The target is a DUF4183 domain-containing protein from Bacillaceae, possibly a single domain of it: MPAELIKLVLSASNTVSGDVNVSTVTDVAPIASRYAANVTALMILGGNTTIPATSFRDDNGNSLAAGGLPVPNTETVVNVYVNGVLQQGGLSTLSANNLLIRASILLGAPVVLEYLNFSNVTSASTATNTLAVDTVIDT

The starting minibinder has 64 residues: SNLLYLKQIEDVLADMMRERGITDIDEGFPKFVNFAAPYEEEIERGLTLDEAIALIEEFFKANQ

The site is largely nonpolar. Binder L6, on helix 1, rests against target A41, L42 and L45, while binder E10 hydrogen-bonds to the backbone of target G46. Helix 2 lies across target L45, T50, P52, N98 and L100, and helix 3 reaches target T40 and L42. All structures and outcomes here come from a prediction model, so real binding may differ. Mutations are always in the binder, and each variant is compared with the template, the best design so far.

Does V33A+I43L compromise predicted binding relative to the starting template? Yes, severely. Binder V33, on helix 2, sits among target L45, T50 and P52, while I43 on helix 3 only grazes target L42. The variant cannot be placed reliably on the target. Alanine probably leaves a gap in the interface, though the two mutations are not tested separately.

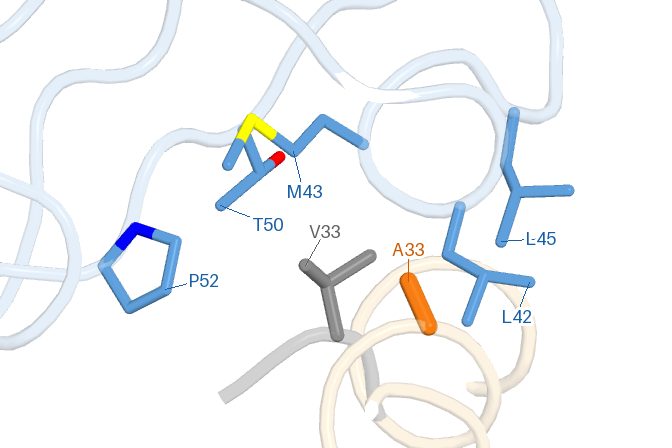
V33A beside target L45, T50 and P52, with the old side chain gray, the new one orange and target residues blue. These views use one predicted model apiece and draw its polar contacts as dashes; the text goes by what most predictions agree on, which may be fewer bonds.

Is modelled binding preserved, improved or reduced following E10M+I43F? Greatly reduced, and no dependable pose remains. Methionine could keep binder E10's contact with target L45, but it is a poor substitute for a carboxylate hydrogen-bonded to target G46. The bulkier ring at binder position 43 may add to the damage.

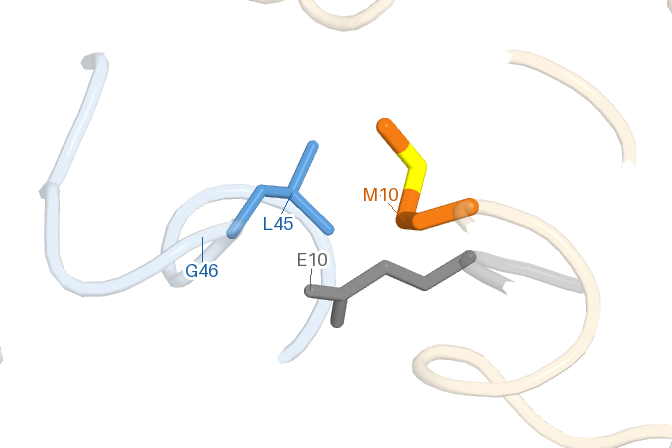
E10M next to target L45 and G46.

How is predicted binding affected by F29S+P30T? Very negatively. On binder helix 2, F29 covers target L45 and G46, and P30 meets target T50 and L100. With small polar residues at both positions, the model finds no convincing complex, plausibly because too little nonpolar surface is buried.

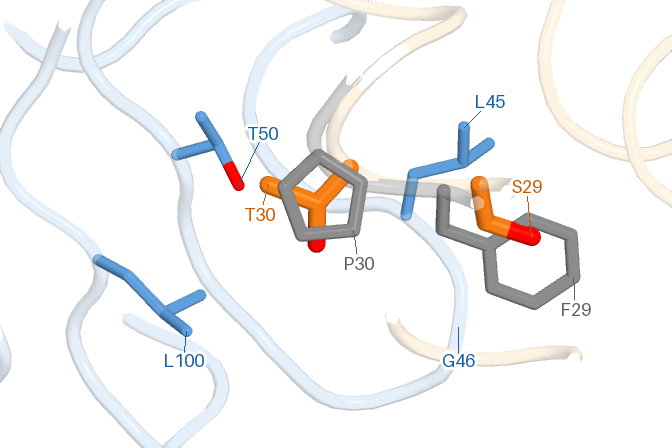
F29S+P30T overlaid on the template's pose, with target L45, G46, T50 and L100.

Does the L6M+F32L variant lose or gain affinity? It is predicted to lose a great deal. Binder L6 and F32 both press against target L45, and L6 also reaches target A41 and L42. The variant's placement is uncertain. Both replacements are hydrophobic, which suggests that shape matters at one or both positions.

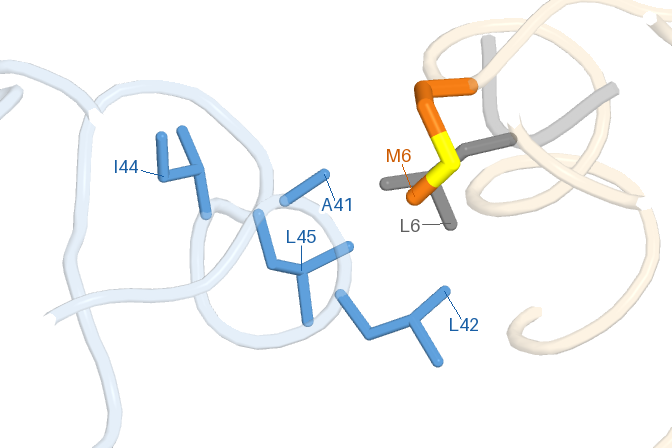
L6M among target A41, L42, I44 and L45.

How does P30D+A36L rate as a change to binding? Very harmful, by the prediction, which settles on no clear binding mode. Aspartate would bring a charge to where binder P30 touches target T50 and L100, and burying charge is costly. Leucine might also crowd target L42, against which the small binder A36 fits.

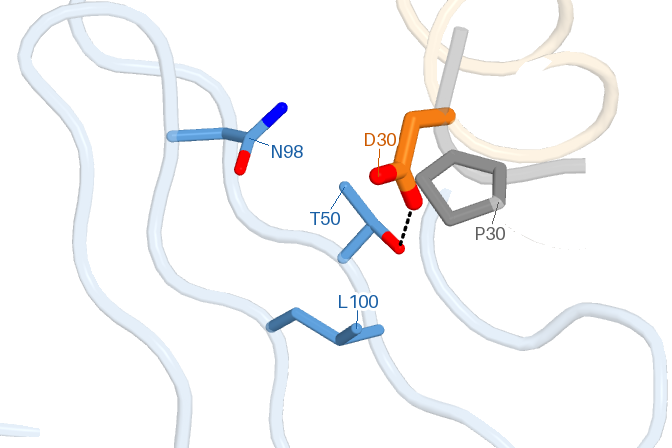
P30D facing target T50, N98 and L100.

Does L6Y+L13V compromise computed binding? Yes, badly, leaving no trustworthy pose. Tyrosine may be too large for binder L6's place against target A41, L42 and L45. Binder L13, also on helix 1, has no lasting contact with the target, so any effect of valine would probably come through the binder's own fold.

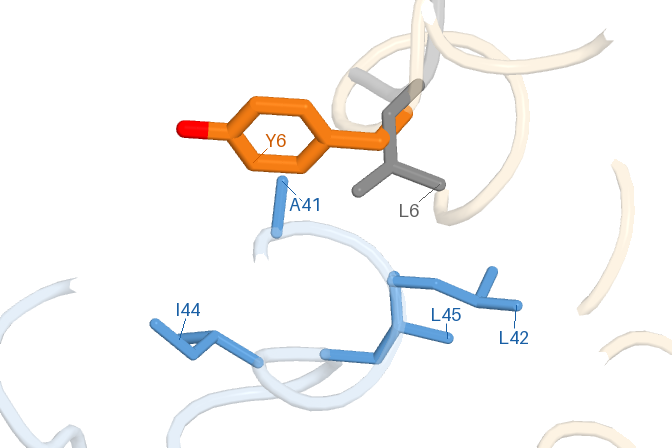
L6Y with target A41, L42, I44 and L45.

Is predicted binding preserved, improved or reduced following F29Y+P30M? Greatly improved, and this variant becomes the template. Binder Y29 covers target L45 and G46 as phenylalanine does. Binder M30 keeps proline's contacts with target T50 and L100 and adds target N98. A long, flexible side chain plausibly fits these strands better, and removing proline may also help helix 2, but this pair alone cannot assign the credit.

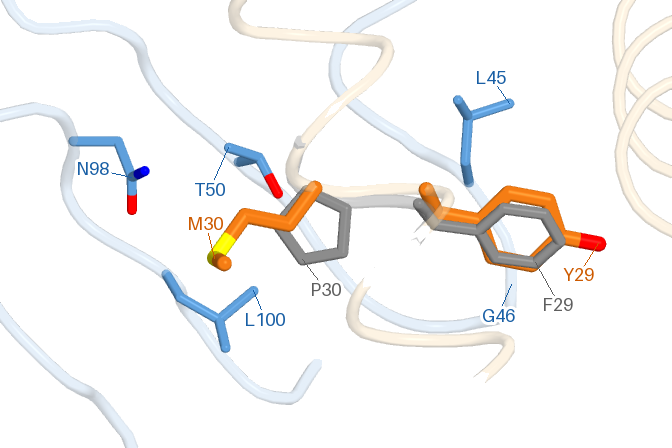
F29Y+P30M against target L45, G46, T50, N98 and L100.

Does the A37W+E41D variant lose or gain affinity relative to the new template? Neither, as computed, so the template stays. Binder A37, on helix 2, touches only target P52. Tryptophan also reaches target L42, M43 and S55 and hydrogen-bonds to target T54. Binder position 41 makes no steady contact with either side chain. The contacts do not explain why the broader footprint brings no gain.

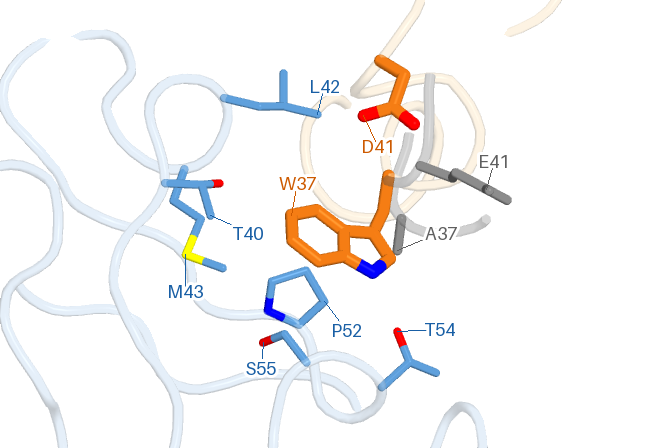
A37W+E41D with target L42, M43, P52, T54 and S55.

How should Q8E+M30A be rated? Harmful to binding, the model predicts. Alanine at binder position 30 still touches target T50 but gives up target N98 and L100. Binder position 8, on helix 1, has no consistent target contact before or after, so the loss of methionine's reach is the likelier cause.

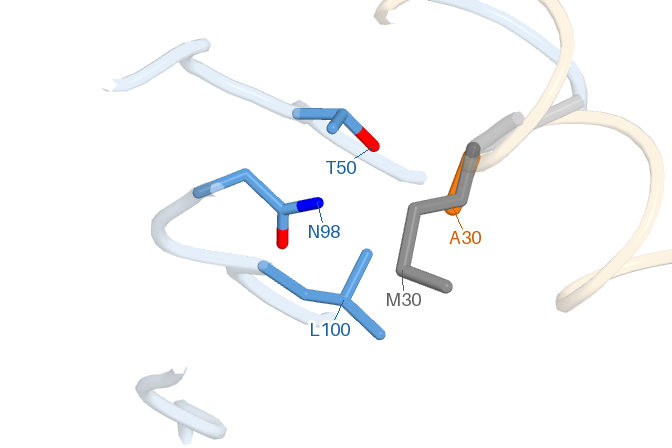
M30A opposite target T50, N98 and L100.

How is modelled binding affected by L13M+I43F? Negatively. Binder L13 brushes target L45 in this template, and methionine loses that faint contact. Binder position 43 leans on target L42 as either isoleucine or phenylalanine. Such small differences hardly explain the decline, and disturbed packing between the binder's helices is only a possibility.

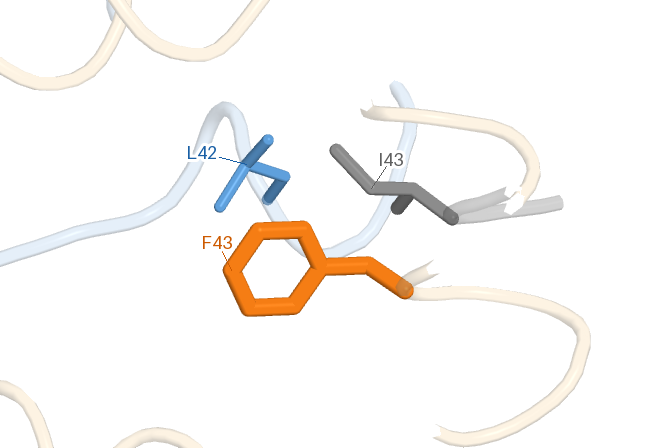
I43F beside target L42.

Does Q8E+Y29F compromise predicted binding? No, it about matches the template, which is kept. Binder F29 meets target L45 and G46 just as Y29 does, and binder position 8 still makes no steady contact. The tyrosine hydroxyl therefore looks dispensable, pointing to P30M as the main source of the earlier gain. Q8E seems tolerated too, which strengthens the case against M30A.

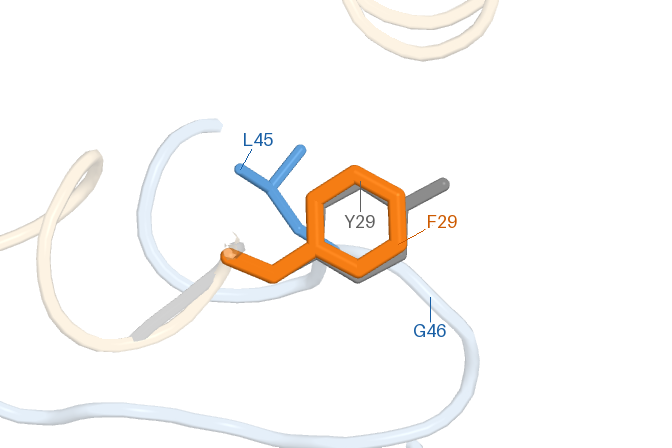
Y29F over target L45 and G46.

Is computed binding preserved, improved or reduced following E10F+V33A? Sharply reduced, with no reliable placement. Phenylalanine cannot make binder E10's hydrogen bond to target G46, and alanine shortens a side chain that here touches target M43, T50 and P52. Either could be responsible, since both positions are also mutated in earlier variants that fare badly.

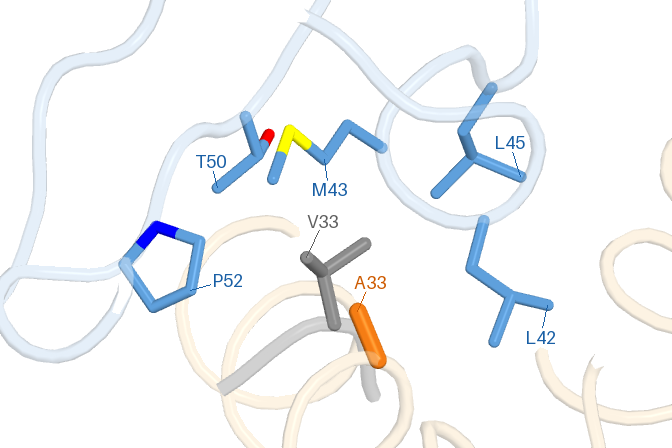
V33A amid target M43, L45, T50 and P52.

How is predicted binding affected by A37W+E40K? Positively, and both mutations enter the template. Binder W37 extends alanine's contact with target P52 to target L42 and M43, while binder V33 loses its contact with that methionine. On helix 3, binder E40 only skims target S55, and K40 only skims target L42. The large ring seems suited to this nonpolar patch, yet it brings no gain alongside E41D. Its partner mutation apparently matters, perhaps through charge or the ring's orientation.

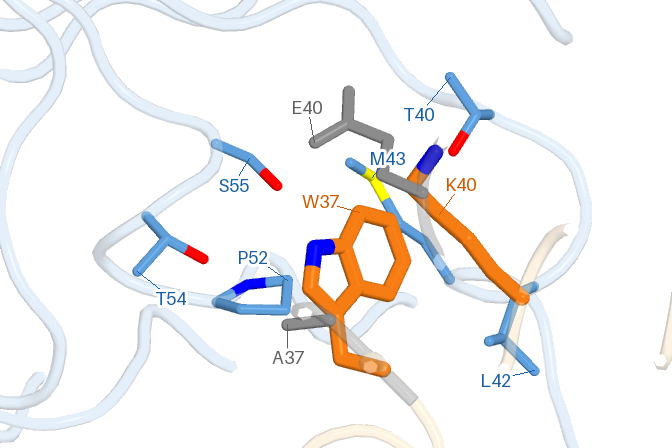
A37W+E40K near target T40, L42, M43, P52 and S55.

Does the M17L+I25L variant lose or gain affinity? Neither is predicted, and the mutations are not carried forward. Binder positions 17, on helix 1, and 25, on helix 2, have no stable contact with the target in either design. These conservative swaps presumably leave the fold intact.

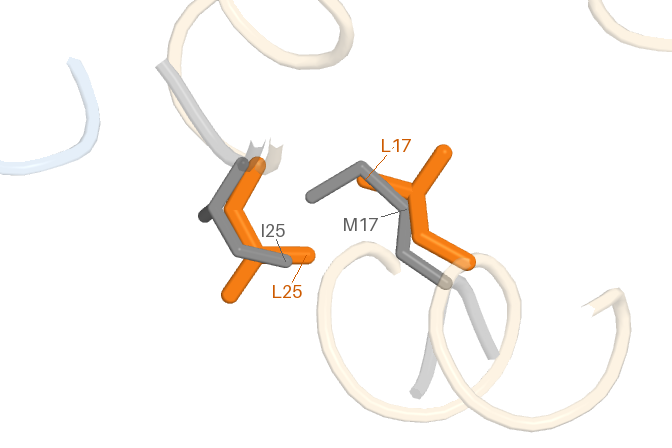
M17L+I25L, with no target residue near enough to be drawn.

How does E10F+W37Q rate as a change to binding? Very harmful in the model, which can no longer position the binder with confidence. The mutations remove both the carboxylate that bonds to target G46 and the ring that covers target L42, M43 and P52. Earlier templates manage with alanine at binder position 37, which casts suspicion on E10F, but a polar glutamine could carry its own cost.

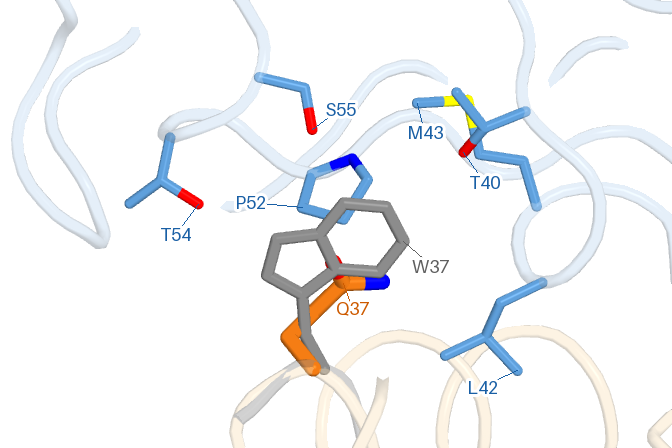
W37Q overlaid on the template's pose, with target L42, M43 and P52.

Does D26E+V33I compromise modelled binding? Yes, it does. Binder D26, on helix 2, hydrogen-bonds to target N48. Glutamate keeps that bond, touches target L100 and R102, and forms a salt bridge with the arginine. Isoleucine at binder position 33 keeps target L45 and T50 but trades target P52 for M43. The added contacts do not account for a loss. Isoleucine may overfill a space suited to valine, or the flexible glutamate may cost more to fix in place than it returns.

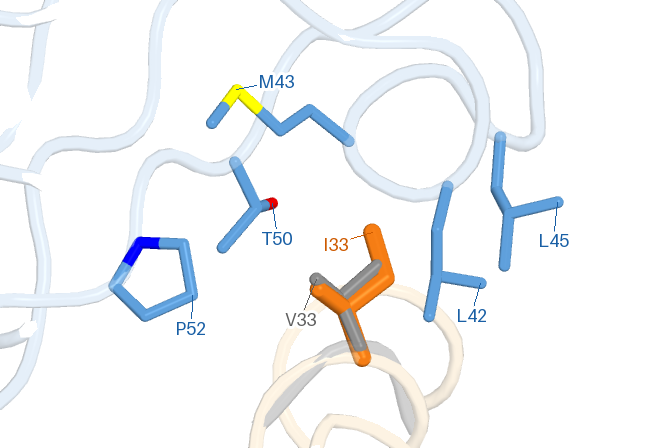
V33I among target M43, L45, T50 and P52.

Is predicted binding preserved, improved or reduced following M30Q+W37E? Much reduced, and no credible complex emerges. Binder M30 lies on target T50, N98 and L100, and binder W37 on target L42, M43 and P52. An amide and a carboxylate both interact well with water, so they probably make poor covers for these patches.

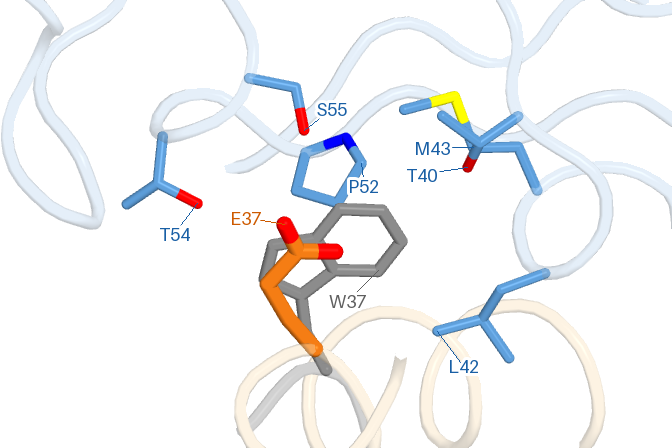
W37E facing target L42, M43 and P52.

How is computed binding affected by M30Q+N34Y? Very negatively, again without a dependable pose. Binder M30 and N34, a turn apart on helix 2, both touch target N98. Glutamine is about as long as methionine, so its presence in both of these poor variants suggests that length alone is insufficient. Tyrosine may also be too bulky beside target N98, and neither effect is isolated.

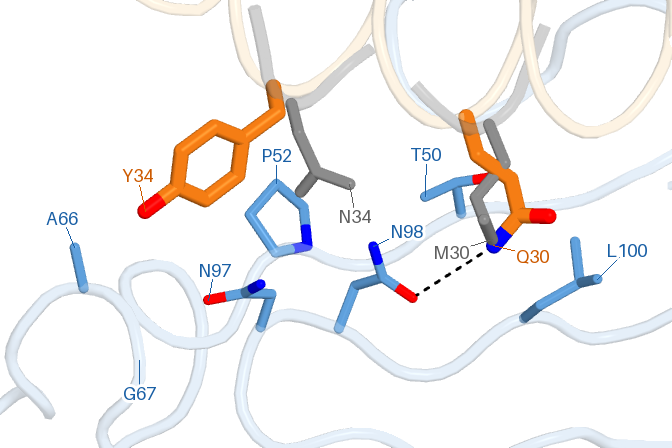
M30Q+N34Y with target T50, P52, N97, N98 and L100.

The best design carries F29Y+P30M+A37W+E40K and is predicted to bind far better than the start, with a confidently modelled interface: SNLLYLKQIEDVLADMMRERGITDIDEGYMKFVNFAWPYKEEIERGLTLDEAIALIEEFFKANQ

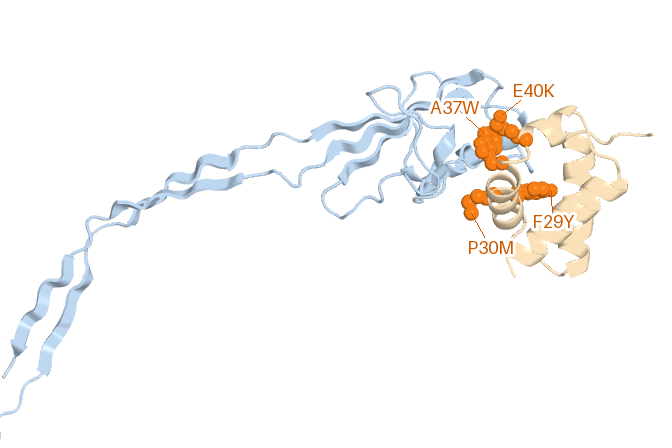
The whole final complex, with the target pale blue, the binder pale orange and the side chains that differ from the start as orange spheres.

The predictions favor a binder that covers the target's nonpolar surface with closely fitted side chains, mostly from helix 2. The best-supported preference is for a long, nonpolar residue such as methionine at binder position 30, spanning target T50, N98 and L100. Binder position 29 takes either phenylalanine or tyrosine over target L45 and G46. Valine suits binder position 33, and binder W37 is favored over target L42, M43 and P52 when paired with binder K40.

Around these, the favored design keeps binder L6 and F32 against target L45 and binder I43 against target L42. Its polar contacts run from binder E10 to the backbone of target G46, from binder D26 to target N48, and from binder N34 to target N98.

Since the mutations come in pairs, the warnings are inferences. The predictions argue against small or polar residues at binder positions 29 and 30, polar ones at 37, hydrophobic replacements for E10, resizing V33, reshaping L6 or F32, and extra bulk at 34, 36 or 43. They also give no reason to pursue contacts for their own sake, since a variant can add a hydrogen bond or a salt bridge without any gain in expected affinity.